# Reshaping a minibinder against a phage tail assembly protein

The starting design was a 71-residue minibinder that laid two helices against a phage tail assembly protein from Zoogloea.

Target sequence, possibly a single domain: MTATTNTTAGKAGSLTTVELDHPITRGETEIRSVQIRKPKAGDLRGVSLSDLFDMKADTVMAVLPRVSTPTLAPHEINQLEVADLFKFSVRLVAVLLPAEAQQEVTQLGLN

Starting design: SKEEIAEEVERLTKARKENVEEMVRLVKAAKAAEDDDDDDDDDEEAEEILAEMKELVEAFAKIIIRFFLSS

Here is the predicted structure of the unmutated complex.
């Protein structure tokens, strides 16, 4: 009795996809979009949730590799343009909000 | 209280604007360490992006507060 649609593994948590203005190059391939899942307690180890909610750059950059798909390497994160880093920071905070608020944040045009 | 909520909105907005400014400074520092050239034109572009980010931070804070107040 595990067939409830709200518990499917493919949709566990609120995934938010960030489309990069400046794709990340990995050899012969490019990362053009990154999926951000809702952080769990383990993902926030060693970081302040209030700092993340305040969108502190160091905190965003520390959490990002833990919740991104594909997993972003630290050197790739260090090379992000400001606009892309900002998109990630907004998405990380947004996934902590109720679904209605997440829809409003998406409508701010942070595609 | 209503006054306490307003103070928290102001604090959140101010903190996020300061952190966005730091975000810009960190990106500029990373580029300077790797490129070693005069990128004064990049500074103007970064300032325009910063202004847009600050406006979005204000809109973002208003969304958060609207959901707290409406629930």
């Amino acid at each position: 009795m595990t067939a409830t649609t709200n518990t499917t593994a493919g949709k566990a948590g609120s995934l938010t996809t960030v489309e990069l203005d400046h794709p990340i190059t990995r050899g012969e391939t490019e990362i053009r979009s990154v999926q951000i899942r809702k952080p769990k307690a383990g993902d926030l180890r060693g970081v302040s949730l209030s700092d993340l909610f305040d969108m502190k750059a160091d905190t965003v950059m520390a959490v990002l590799p833990r919740v991104s798909t594909p997993t972003l390497a630290p050197h790739e994160i260090n090379q992000l343009e400001v606009a892309d880093l900002f998109k990630f920071s907004v998405r990380l905070v947004a996934v902590l909000l109720p679904a209605e608020a997440q829809q409003e944040v998406t409508q701010l045009g942070l595609n | 209280s209503k006054e306490e909520i307003a103070e928290e909105v102001e604090r959140l907005t101010k903190a996020r604007k300061e952190n966005v400014e730091e975000m810009v400074r960190l990106v500029k520092a990373a580029k300077a360490a790797e490129d070693d050239d005069d990128d004064d034109d990049d500074d103007e572009e970064a300032e325009e992006i910063l202004a847009e980010m600050k406006e979005l931070v204000e809109a973002f804070a208003k969304i958060i507060i609207r959901f707290f107040l409406s629930s």

On the binder's first helix, Arg16 and Asn19 hydrogen-bonded to the backbone of target Phe53 and Asp54, while Val20, Met23, Val24 and Val27 covered a nonpolar patch around target Val82, Leu85 and Phe86. The second helix ran from that patch past target Val90 and Leu108 to a salt bridge between binder Arg66 and target Glu104.

Every structure and binding effect here is a computed estimate, presumably reasonable but never measured. Each mutant was built from and compared with the working design, the best one up to that point. Residues belong to the binder unless labelled as the target's.

## Asparagine 19 to lysine, methionine 23 to serine, alanine 59 to isoleucine

This mutant ranked far lower than the starting design and could not be placed reliably on the target. Asn19 had supplied a hydrogen bond, Met23 had covered target Ala57 and Leu85, and Ala59 had touched target Leu108. Serine may be too small and polar to replace methionine, though any of the substitutions could be responsible.

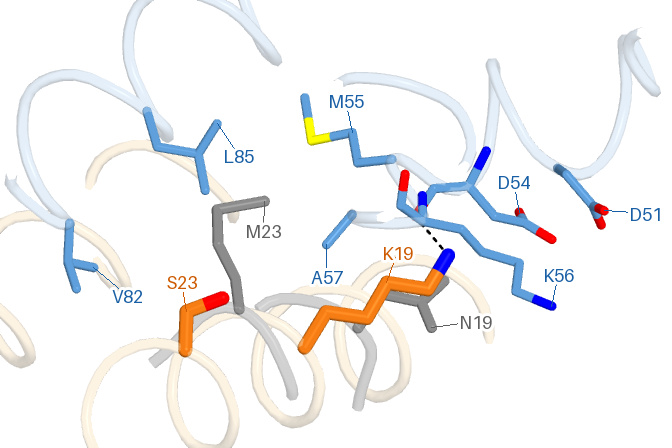
Methionine 23 to serine and asparagine 19 to lysine (old side chains gray, new orange) near target Asp54, Ala57 and Leu85 (blue). In every panel, a dashed line is a polar contact in that particular model; the text counts only contacts that most of the models share.

## Leucine 12 to phenylalanine, arginine 16 to histidine, phenylalanine 67 to leucine

These substitutions were predicted to diminish binding sharply, and no dependable complex emerged. Histidine probably could not reach the backbone of target Phe53 as arginine had, and leucine offered less surface than Phe67 had spread over target Glu100, Ala101 and Glu104. Leu12 had only grazed the target.

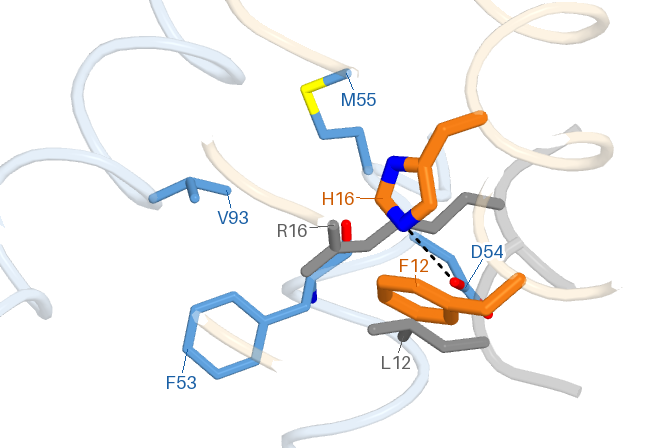
Arginine 16 to histidine and leucine 12 to phenylalanine beside target Phe53, Asp54 and Met55.

## Arginine 16 to leucine, leucine 26 to methionine, leucine 56 to tyrosine

The modelled interaction got much stronger, and this mutant became the working design. Where Leu56 had met only target Phe86, the larger tyrosine also reached target Val90, Leu108 and Leu110. Met26 settled against target Ala57 and Met61, whereas leucine had made little contact. Leu16 gave up arginine's hydrogen bond but stayed against target Asp54 and Met55. Broader nonpolar burial plausibly explains the combined gain.

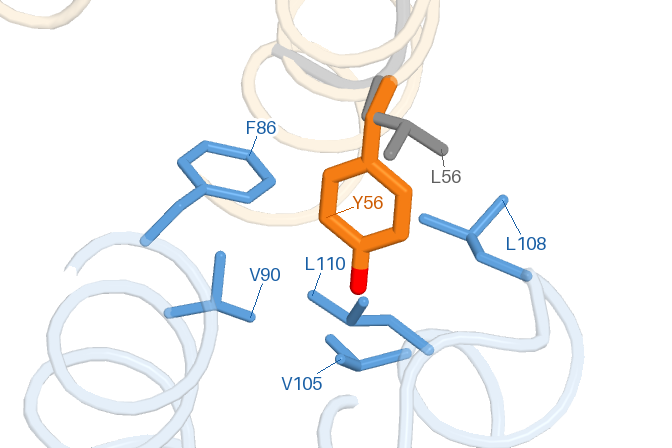
Leucine 56 to tyrosine among target Phe86, Val90, Leu108 and Leu110.

## Lysine 31 to arginine, isoleucine 49 to lysine, phenylalanine 60 to proline

This combination was computed to be highly unfavorable, leaving the binder's position uncertain. Proline removed a ring nestled among target Met55, Val90, Val93 and Val105, and probably distorted the helix. Lys49 also brought charge near target Val82, while Arg31 might have preserved lysine's salt bridge to target Glu81.

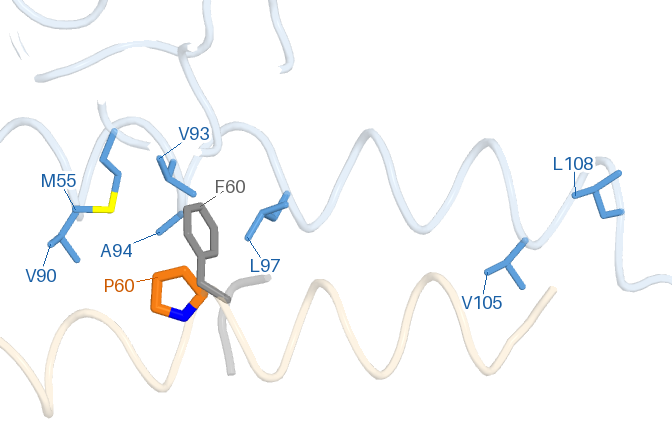
Phenylalanine 60 to proline facing target Met55, Val90, Val93 and Val105.

## Asparagine 19 to threonine, methionine 23 to glutamine, methionine 26 to glutamine

Predicted binding fell steeply, with no trustworthy arrangement to inspect. Both methionines had lain on nonpolar target residues, including Leu85 and Met61, which may suit glutamine's amide poorly. The shorter threonine may also have missed Asn19's hydrogen bond to the backbone of target Asp54.

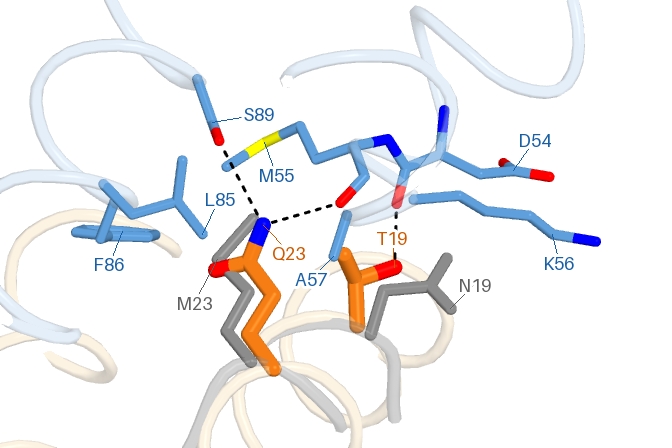
Methionine 23 to glutamine and asparagine 19 to threonine near target Asp54, Met55 and Leu85.

## Leucine 16 to arginine, asparagine 19 to tryptophan, valine 20 to tryptophan

The mutant ranked far lower, and its placement was unresolved. Arg16 had been accommodated in the starting design, so suspicion falls on the tryptophans. Their bulky rings may not fit where Asn19 had met target Met55 and Lys56, and Val20 had met target Phe86.

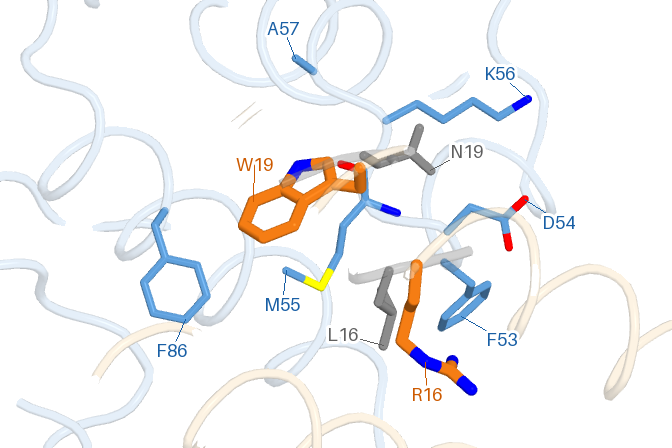
Asparagine 19 to tryptophan and leucine 16 to arginine beside target Phe53, Asp54, Met55 and Lys56.

## Isoleucine 5 to glutamate, valine 27 to glutamine, methionine 53 to alanine

Together these were predicted to boost binding, and all were carried forward. Gln27 kept valine's contact with target Val82 and added hydrogen bonds to that residue's backbone and to target Glu81, suggesting that an amide suits this edge of the patch. Ala53 let go of target Val82 but still touched target Phe86, and position 5 remained off the interface. Nearby, Tyr56 traded contact with target Leu110 for a hydrogen bond to the backbone of target Gly109.

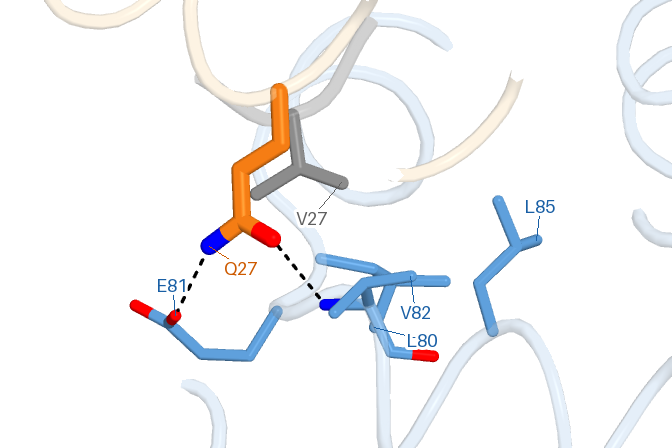
Valine 27 to glutamine next to target Glu81 and Val82.

## Glutamate 34 to threonine, isoleucine 63 to tyrosine

The pair was computed to be strongly unfavorable and yielded no reliable binding geometry. Ile63 had fitted among target Ala101, Glu104, Val105 and Leu108, where tyrosine may be too large. Glu34 had merely brushed target Gln79, making its replacement the less likely cause.

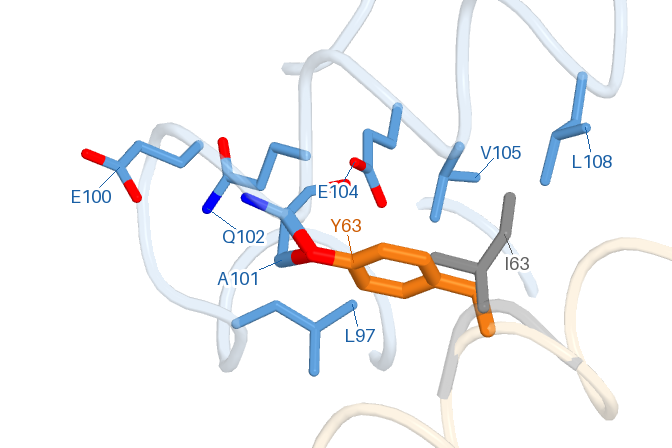
Isoleucine 63 to tyrosine among target Ala101, Glu104, Val105 and Leu108.

## Glutamate 34 to valine, isoleucine 63 to threonine, phenylalanine 68 to tyrosine

Here the modelled interaction got much weaker. Of isoleucine's partners, the smaller, more polar Thr63 retained only target Ala101. Tyr68 lost phenylalanine's hold on target Phe53 and Leu97, and Val34 made no lasting contact. The end of the second helix seems to depend on close nonpolar fit.

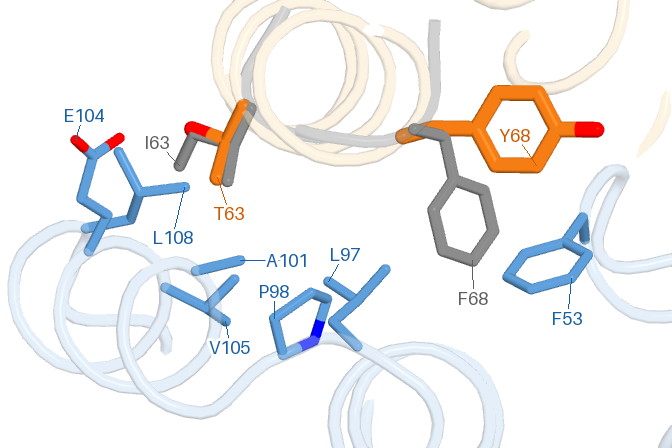
Isoleucine 63 to threonine and phenylalanine 68 to tyrosine near target Phe53, Leu97 and Ala101.

## Leucine 16 to methionine, methionine 26 to arginine

This mutant ranked higher and became the working design. Arg26 exchanged methionine's contact with target Ala57 for a salt bridge to target Asp58, while Met16 kept leucine's partners, target Asp54 and Met55. The charge pairing is a likely explanation, although the substitutions were not tested separately.

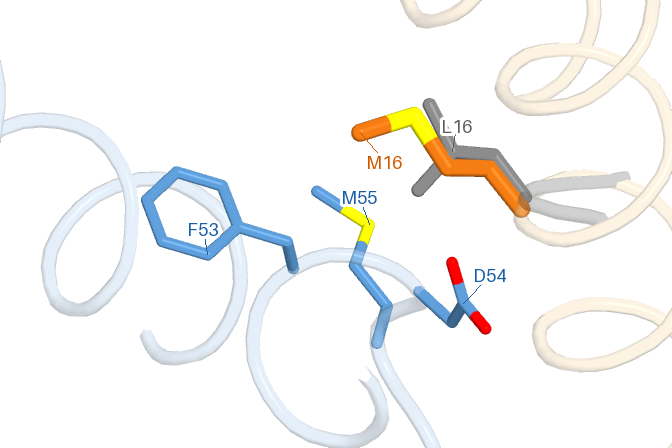
Leucine 16 to methionine against target Phe53, Asp54 and Met55.

## Glutamate 7 to alanine, alanine 59 to lysine, phenylalanine 67 to histidine

Predicted binding was essentially unchanged, so the working design stood. His67 lost phenylalanine's contact with target Glu100 but hydrogen-bonded to target Glu104, perhaps an even trade. Lys59 touched target Leu108 as alanine had, and position 7 stayed clear of the target.

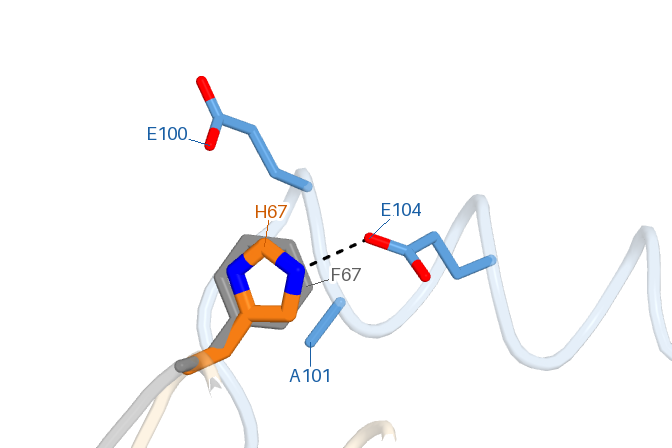
Phenylalanine 67 to histidine beside target Glu100, Ala101 and Glu104.

## Leucine 12 to glutamate, arginine 26 to asparagine, tyrosine 56 to methionine

These substitutions were computed to be unfavorable, and each had a plausible cost. Glu12 put negative charge near target Asp54, and Asn26 lost the salt bridge to target Asp58. Met56 kept tyrosine's contacts with target Phe86, Val90 and Leu108 but lacked a hydroxyl to bond with target Gly109.

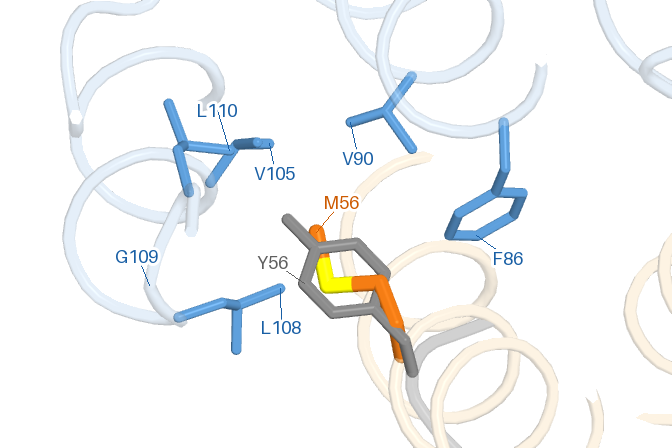
Tyrosine 56 to methionine among target Phe86, Val90, Leu108 and Gly109.

## Glutamate 52 to lysine, phenylalanine 60 to leucine, phenylalanine 67 to histidine

The mutant ranked about level with the working design and was not adopted. Leu60 kept only target Val105 from the ring's broad set of partners, His67 again bonded to target Glu104, and Lys52 stayed off the interface. Although Ile64 picked up target Val93, the contacts do not fully explain why losing the ring was tolerated.

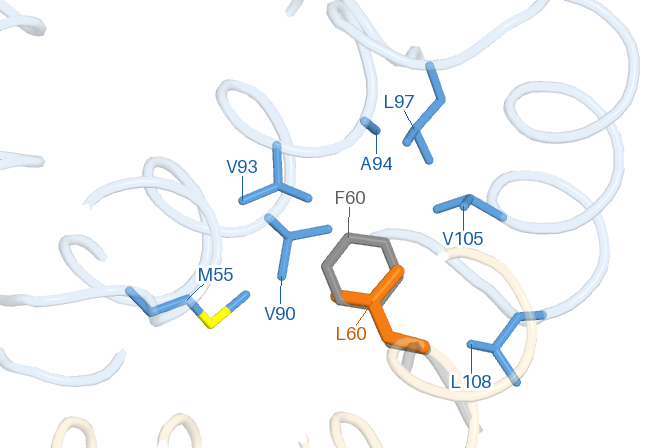
Phenylalanine 60 to leucine facing target Met55, Val90, Val93 and Val105.

## Aspartate 41 to glutamate, tyrosine 56 to isoleucine, isoleucine 64 to threonine

This set was predicted to diminish binding. Ile56 reached only target Phe86, forfeiting tyrosine's hydrogen bond and wider coverage. Thr64 lost target Leu97, and Phe68 slipped off target Phe53 and Leu97. Since position 41 made no lasting contact, these losses probably account for the decline.

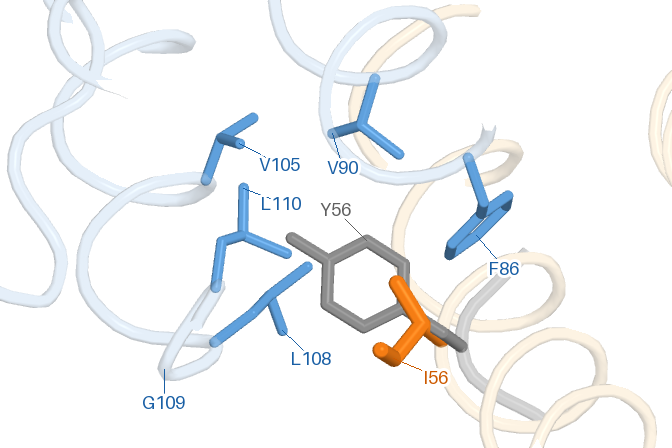
Tyrosine 56 to isoleucine near target Phe86, Val90, Leu108 and Gly109.

## Alanine 59 to lysine, phenylalanine 67 to histidine

The modelled interaction held steady, and neither substitution was kept. Lys59 still lay against target Leu108, while His67 retained all of phenylalanine's partners and bonded to target Glu104. An added hydrogen bond may bring little when it merely replaces bonds to water.

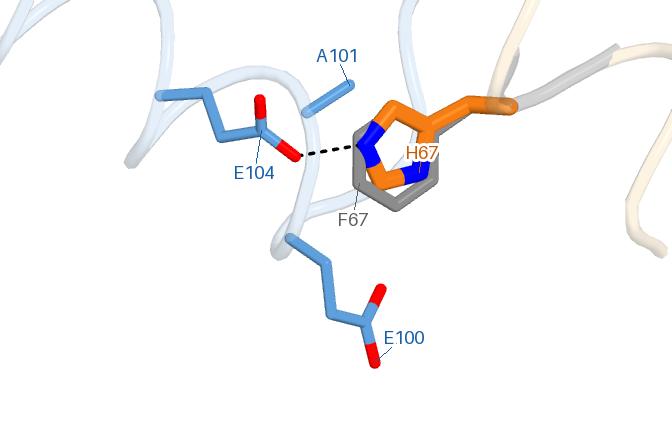
Phenylalanine 67 to histidine with target Glu100, Ala101 and Glu104.

## Leucine 12 to arginine, arginine 26 to lysine, tyrosine 56 to threonine

This mutant ranked far lower. Arg12 gained a salt bridge to target Asp54 and Lys26 preserved the one to target Asp58, but Thr56 retained only target Phe86. Gln27 also shifted its backbone hydrogen bonding from target Val82 to target Asn78 and Leu80. Extra charge pairing apparently could not offset the loss of tyrosine's reach.

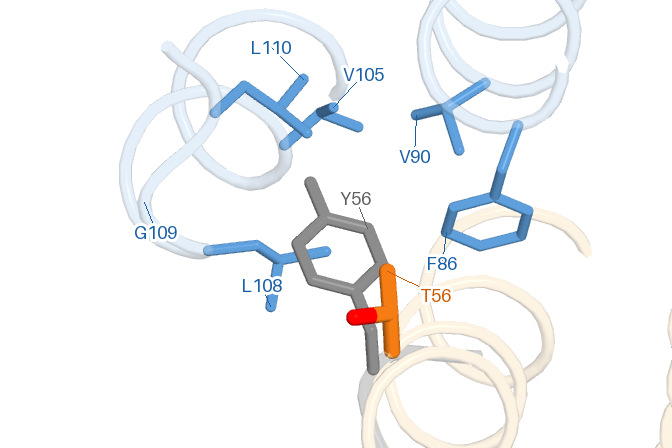
Tyrosine 56 to threonine near target Phe86, Val90, Leu108 and Gly109.

## The final design

The best design overall was the mutant that introduced Met16 and Arg26, having inherited Glu5, Gln27, Ala53 and Tyr56. It ranked far higher than the start, with a confidently predicted interface.

Final sequence: SKEEEAEEVERLTKAMKENVEEMVRRQKAAKAAEDDDDDDDDDEEAEEILAEAKEYVEAFAKIIIRFFLSS

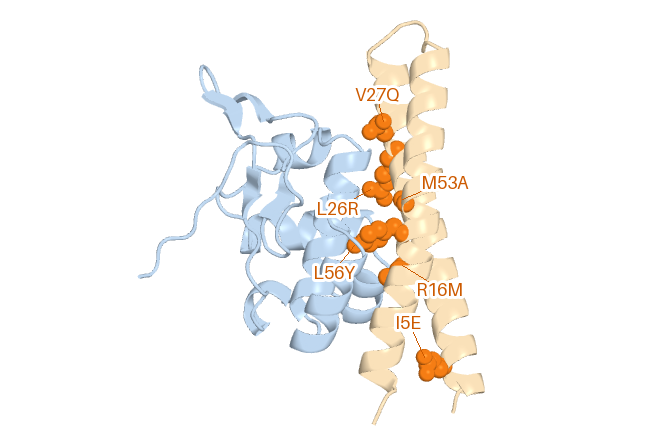
The final complex, with the target pale blue, the binder pale orange and side chains that differ from the start as orange spheres.

## What this target wants from a binder

The predictions favor a broad nonpolar core with polar partners at its rim. On the second helix, they favor tyrosine at 56, spanning target Phe86, Val90 and Leu108 and bonding to the backbone of target Gly109. Every mutant that replaced it ranked lower, though always with other substitutions present. Nonpolar Phe60, Ile63, Ile64 and Phe68 extend this core. Leucine at 60, lysine at 59 and histidine at 67 appeared tolerable but brought no gain.

On the first helix, the favored pattern is methionine or leucine at 16, asparagine at 19 for the backbone of target Asp54, and nonpolar Val20 and Met23. At the rim, Arg26 pairs with target Asp58, Gln27 with the backbone of target Val82, Lys31 with target Glu81 and, on the second helix, Arg66 with target Glu104.

Judging from combined substitutions, the predictions disfavor proline at 60, bulky rings at 19, 20 or 63, polar replacements at 23, 63 or 64, smaller side chains at 56, and negative charge beside target Asp54.